Target, Rpl7ae from Enterocytozoonidae (possibly a single domain): MEQREILSEKKSAVLFKLIGEYHNSKNIKKGINETIKAIKDGSALCVVLANDSVPMCLTDSITLLCEQQGTSYVYVQSKDSLGKACKLPLDTISVAIVEKKNEDNTRLNKDFSEFL

Starting nanobody (VHH): DVQLVESGGGLVQPGGSLRLSCAASGRTISDYMTGWFRQAPGKEREFVVAILWDGSTLDAVSLEGRFTISRDNAKNTVYLQINSLRPEDTAVYYCASPDPERDYIGSNIEEGFYWGQGTLVTVSS

A model of the two together, with the target as the first chain:
């Protein structure tokens, strides 16, 4: 039986704070479609997935793509918490942390590297 | 508005083959990802295979290459070819496509996908 490795509550809280900052600087893409696009175009540094999607298999196409492209991904416990971190009024099951083309991403890359 | 309609299900013997169709209306299917999912009785829905807008495919590793997705743009239709059918392939098969016009608000799985009604595949001797 394969099981997903879910980020600890402590690491999730740190990640959610970073996501809030990245929302403000427009360094995230929200939702399955935008996440897939970010992976395909190479801008996704990391993908954050909720472990409680219904059906649970909705994130499987994303993780398969991440594995093919060499993009990092992590699971958090709750789509509700992830949505709140992104300042969304509704749940979300996927968010991509992205670099902006032709812009300075040094702080973003440093912050995320220290998180890992 | 956007509708996906599955067809082609039926009763087949183990070792047989079926081709399922997912006919789309209200959008150009080649501009979007389309995926096939299935739900066996008493089980959760599971991902089978998807085709992306660029024609590349994503296959669930556990299906051992028995499932092949393809797309006919002229008919606005996605197909699922299922070969070497086994009793455990018995399920309702659904096609689904995300709604790229929904922003972050529409990213919830209950709101973020168009789903067909499903087509039943039964594999029994």
């Amino acid at each position: 039986m394969e099981q997903r490795e879910i980020l600890s509550e402590k690491k999730s809280a740190v990640l959610f704070k970073l996501i809030g900052e990245y929302h403000n600087s427009k360094n995230i893409k929200k939702g399955i479609n935008e996440t897939i696009k970010a992976i395909k175009d190479g801008s996704a540094l990391c993908v954050v997935l909720a472990n409680d999607s219904v059906p649970m298999c909705l994130t499987d196409s994303i993780t398969l793509l991440c594995e093919q492209q060499g993009t990092s991904y992590v699971y958090v416990q709750s789509k509700d918490s992830l949505g709140k971190a992104c300042k969304l009024p509704l749940d979300t099951i996927s968010v991509a942390i992205v670099e902006k083309k032709n812009e300075d991403n040094t702080r973003l890359n440093k912050d995320f590297s220290e998180f890992l | 508005d956007v509708q996906l309609v599955e067809s082609g299900g039926g009763l087949v013997q183990p070792g047989g083959s079926l081709r399922l169709s997912c006919a789309a209306s209200g959008r150009t299917i080649s501009d979007y990802m389309t995926g096939w999912f299935r739900q066996a009785p008493g089980k959760e829905r599971e991902f089978v295979v998807a085709i992306l807008w660029d024609g590349s495919t994503l296959d669930a590793v556990s299906l051992e290459g028995r499932f092949t997705i393809s797309r006919d743009n002229a008919k606005n239709t996605v197909y699922l070819q299922i070969n070497s059918l086994r009793p455990e392939d018995t399920a309702v098969y659904y096609c689904a496509s995300p709604d790229p016009e929904r922003d972050y608000i529409g990213s919830n799985i209950e709101e973020g996908f168009y789903w067909g009604q499903g087509t039943l595949v039964t594999v029994s001797s």

The site comprised a helical surface of the target (N33, E34, I36, K37, K40, L58, D60, S61, I62 and L65), the strand residue K30, and loop residues including V54–C57 and L88–T92. Every structure and binding outcome described here was computed, not measured. Numbering is sequential along each chain and follows no antibody scheme.

In the starting model, CDR2 lay against target I36, K37, K40, S61 and L65. CDR3 reached target K30, I32, P55, L58, L88 and L90, while the framework covered P55, C57, L58, D60, S61 and L64. This design was the initial baseline, and each mutant was built on and compared with the best design so far. All substitutions refer to the binder.

L58P, in CDR2, ranked far lower than the baseline. The leucine had packed against target S61 and L65, whereas the mutant could not be placed reliably on the target. Proline shortens the side chain and removes a backbone NH, so it may have disturbed both this packing and the local fold.

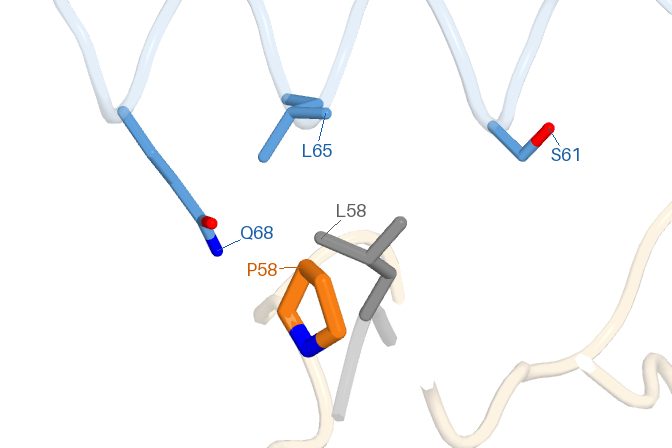
L58P laid onto the baseline pose near target S61, L65 and Q68, with the old side chain gray, the new one orange and target residues blue, as in all close-ups. Only one of the repeated predictions is pictured each time, with dashes for its possible hydrogen bonds; the description keeps to bonds found in a majority of the models.

Y104G, in CDR3, was predicted to improve binding and became the baseline. The tyrosine had rested on target K30 and L88; glycine only grazed K30. Elsewhere, binder F37 moved from target C57 to P55, binder F47 gained target L58, and the backbone of binder D59 formed a hydrogen bond to target S61. Binder L58 and F113 lost target L65 and I32, respectively. Removing the ring may have freed the loop and let the nanobody settle differently.

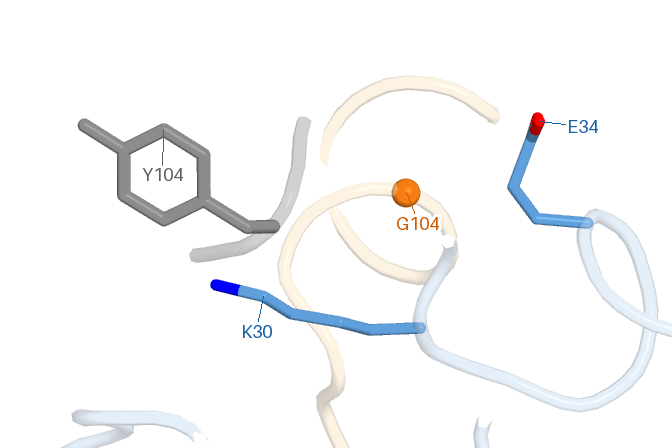
Y104G near target K30 and E34, with the previous binder laid onto the new pose.

With S56R, in CDR2, predicted affinity was much lower. Serine had hydrogen-bonded to target K40, and the arginine mutant yielded no dependable pose. A long cationic side chain beside that lysine probably brought repulsion and crowding.

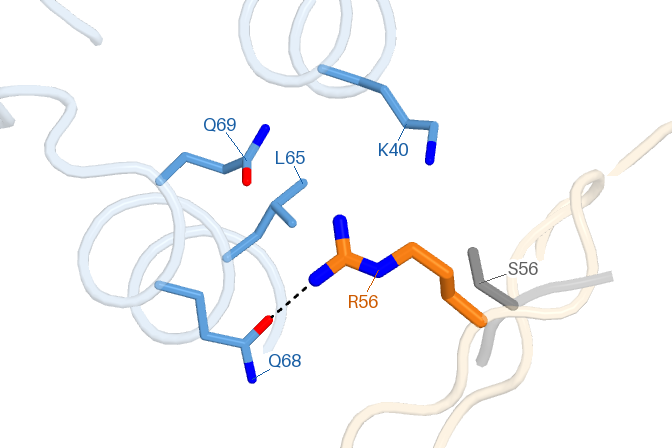
S56R with target K40, L65, Q68 and Q69.

D54E+G106Y was superior by the score, and both substitutions were carried forward. In CDR2, glutamate kept the salt bridge that aspartate had made with target K40. In CDR3, glycine had only brushed target L88, D91 and T92, whereas tyrosine packed on P89 and L90, a nonpolar patch suited to an aromatic ring. Neighboring binder S107 gained packing on target K30 and L88 and a backbone hydrogen bond to T92, while binder D103 lost its hydrogen bond to the target N33 backbone. The added loop contacts offered a plausible explanation, but neither substitution was tested alone.

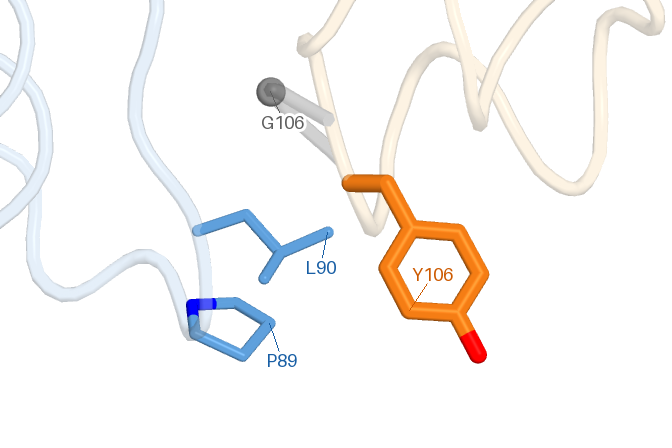
G106Y with target P89 and L90, the previous binder laid onto the new pose.

S107L, in CDR3, was predicted to impair binding severely. Leucine still touched target K30 and L88 and also packed on T92, but the backbone hydrogen bond to T92 disappeared. Binder Y106 lost target P89, and binder N108 lost both its packing on L90 and its hydrogen bond to D91. Although binder I109 gained target I32, the larger side chain appeared to dislodge its neighbors from the target loop.

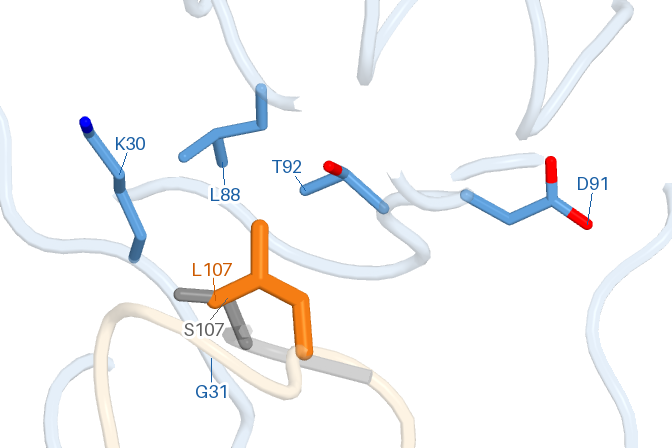
S107L with target K30, G31, L88, D91 and T92.

L52G+Y106H ranked far below the baseline. In CDR2, L52 had covered target I36 and K40, and in CDR3, Y106 had covered P89 and L90; the mutant had no credible pose. Glycine removes a hydrophobic side chain and histidine is smaller and more polar than tyrosine, so either substitution could have been responsible.

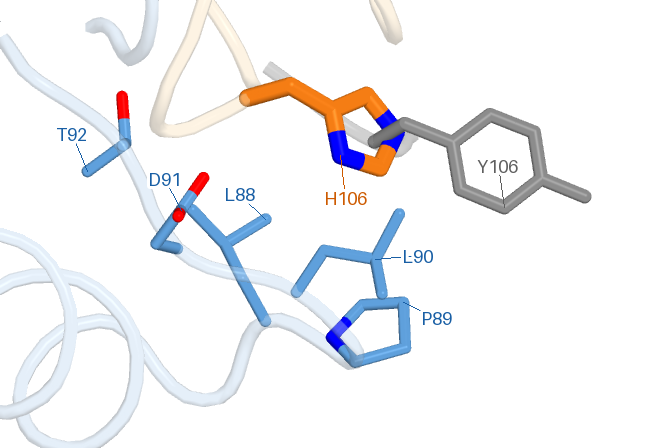
Y106H laid onto the baseline pose beside target L88, P89, L90, D91 and T92.

L58G was greatly inferior by the score. In this baseline the CDR2 leucine packed only on target S61, yet without it the binding mode became uncertain. As with proline, the result suggested that leucine's bulk mattered more than its limited contact implied, perhaps by supporting CDR2.

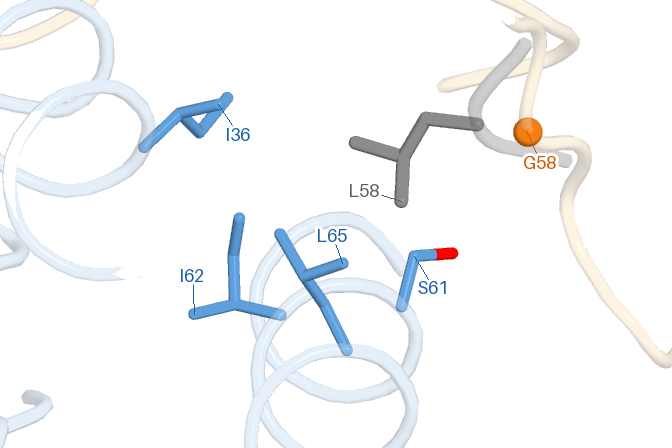
L58G laid onto the baseline pose near target I36, S61, I62 and L65.

Predicted affinity fell sharply with N108T, in CDR3. Asparagine had packed on target L90 and D91 and hydrogen-bonded to D91; threonine kept only the packing on D91. Binder Y106 lost target P89 and binder S107 lost K30 and L88, although binder I109 gained target I32 and L58. The shorter, branched side chain probably could not reproduce the polar contact that helped position this segment.

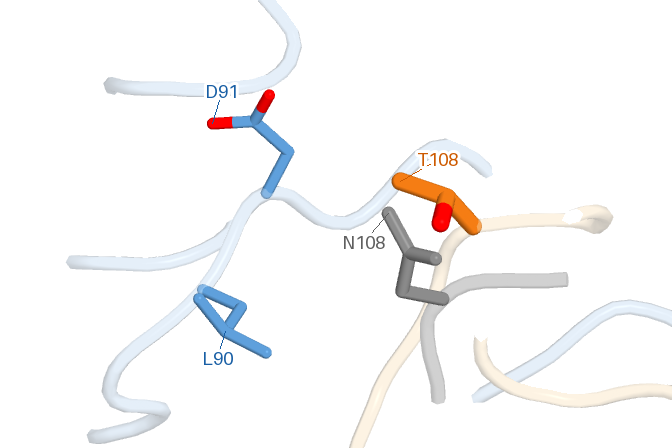
N108T with target L90 and D91.

S107G ranked about level with the baseline and was not adopted. Serine's packing on target K30 and L88 and its backbone hydrogen bond to T92 gave way to a bond between the glycine and target I93 backbones. Binder N108 lost target L90 but gained a hydrogen bond to the D91 backbone, and binder M33 and V61 picked up target N33 and L64, respectively. Considered alongside leucine, this suggested that small size and a close backbone approach mattered more than the serine hydroxyl.

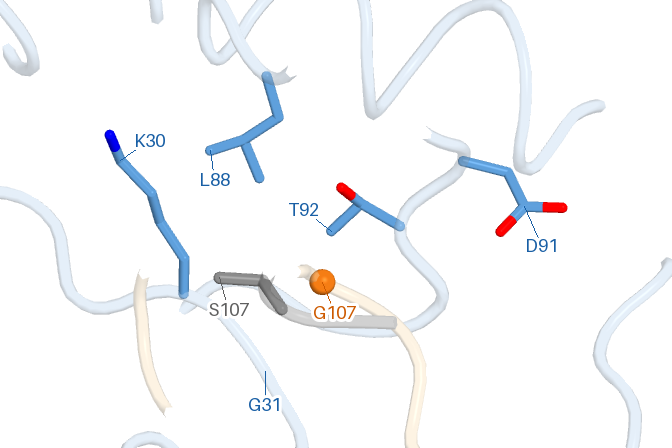
S107G with target K30, G31, L88, D91 and T92.

S107K+E110V, both in CDR3, was predicted to impair binding substantially. Lysine packed on target L90 in place of serine's contacts with K30, L88 and T92. Glutamate had just reached target V54, and valine made no consistent contact. The framework also released target M56, losing the packing by binder E46 and the backbone hydrogen bonds from binder R45 and F47. The outcome fitted a preference for small residues at 107, but the two substitutions could not be separated.

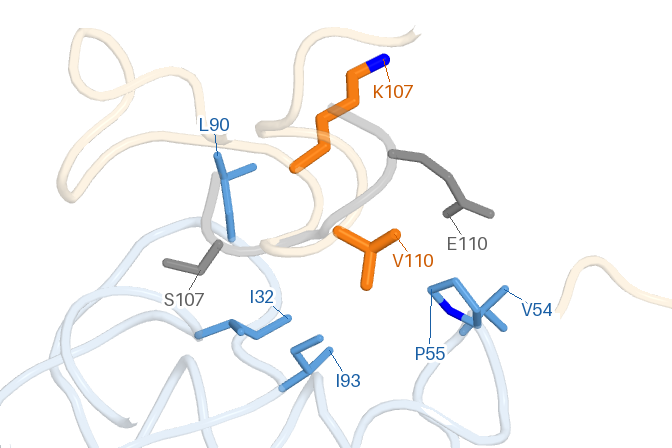
S107K+E110V with target I32, V54, P55, L90 and I93, the previous binder laid onto the new pose.

I29V, in CDR1, ranked much lower. Neither residue made a persistent contact with the target. In CDR3, S107 lost target L88 and traded its T92 hydrogen bond for packing, N108 lost target L90, and I109 gained target I32 and L58. Direct contacts did not explain the result; altered packing within the nanobody was one possibility.

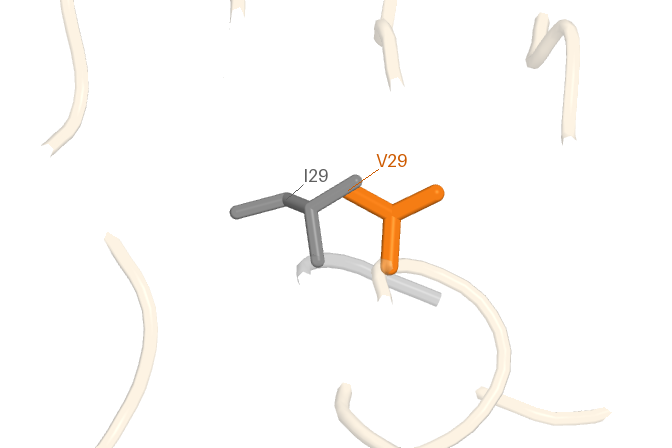
I29V, with no target residue near enough to be drawn.

L58H was markedly inferior by the score. Replacing the CDR2 leucine that lay on target S61 again left no well-defined complex. A polar ring thus served no better than proline or glycine, pointing to a need for leucine's aliphatic shape.

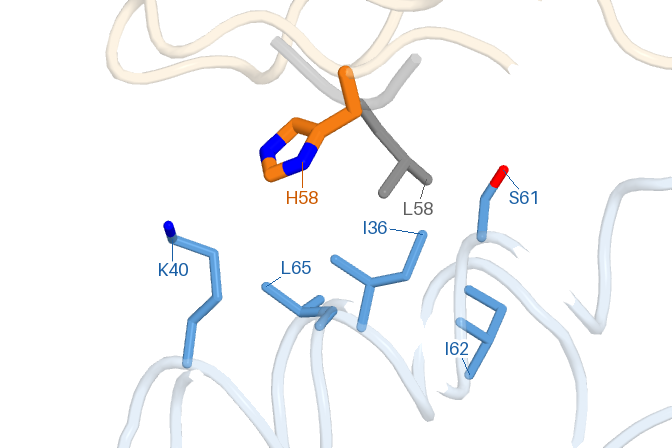
L58H laid onto the baseline pose near target I36, K40, S61, I62 and L65.

For D103Y, in CDR3, predicted affinity was far lower. Aspartate had sat close to the similarly charged target E34, but removing that apparent repulsion gave no reliable pose. The contacts did not account for this; tyrosine may have been too bulky, or aspartate may have helped shape the loop.

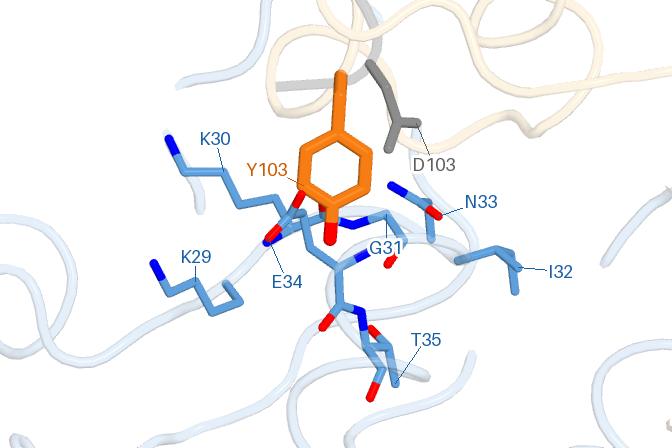
D103Y laid onto the baseline pose beside target K29 through T35.

L52E, in CDR2, was predicted to impair binding heavily. Leucine had packed on target I36 and K40, and no trustworthy pose emerged with glutamate. Although a carboxylate might pair with K40, it would make a poor partner for nonpolar I36, suggesting that this position required hydrophobic contact.

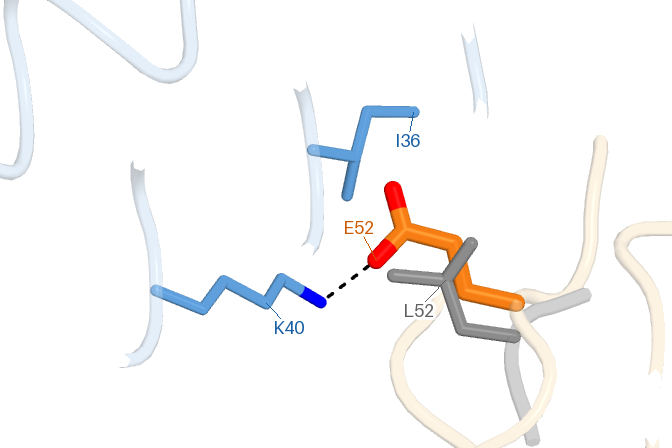
L52E with target I36 and K40.

D59F, in CDR2, ranked far lower. The backbone hydrogen bond to target S61 survived, and binder S107 and I109 gained packing on target T92 and L58, respectively. However, binder R45, E46 and F47 all lost their contacts with target M56. The effect therefore appeared indirect, with the aromatic side chain perhaps shifting how the framework met the target.

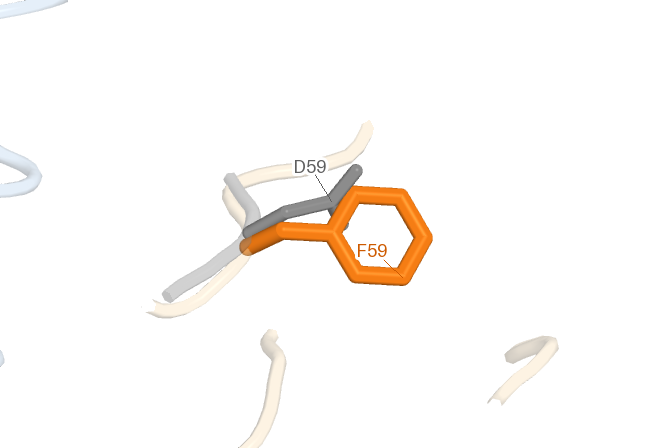
D59F, with no target residue within drawing range.

The best design was D54E+Y104G+G106Y. It ranked far higher than the starting nanobody, and its interface was predicted with moderate confidence.

Final sequence: DVQLVESGGGLVQPGGSLRLSCAASGRTISDYMTGWFRQAPGKEREFVVAILWEGSTLDAVSLEGRFTISRDNAKNTVYLQINSLRPEDTAVYYCASPDPERDGIYSNIEEGFYWGQGTLVTVSS

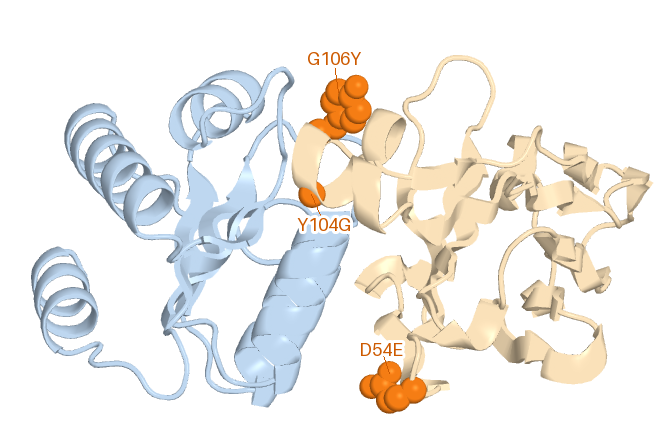
The final complex, with the target pale blue, the binder pale orange and side chains that differ from the start as orange spheres.

Overall, the predictions favored a binder that engaged three regions. On the target helices, they favored hydrophobic L52 and W53 over target I36, K37 and K40, an acidic residue at binder 54 paired with K40, and binder L58 against target S61. On the target L88–T92 loop, they favored an aromatic residue at binder 106 over P89 and L90 (a gain seen only together with D54E), serine or glycine at 107, and asparagine at 108 bonded to D91, with glycine preferred to tyrosine at nearby 104. At target P55 and M56, the best model relied on framework packing by binder F37 and E44–E46, and on backbone hydrogen bonds from R45 and F47.

The predictions disfavored arginine at binder 56 beside target K40, an acid at 52, proline, glycine or histidine at 58, a large side chain at 107, and threonine at 108. They also favored leaving binder I29, D59 and D103 in place, even though these side chains made no evident favorable contact with the target in the final model.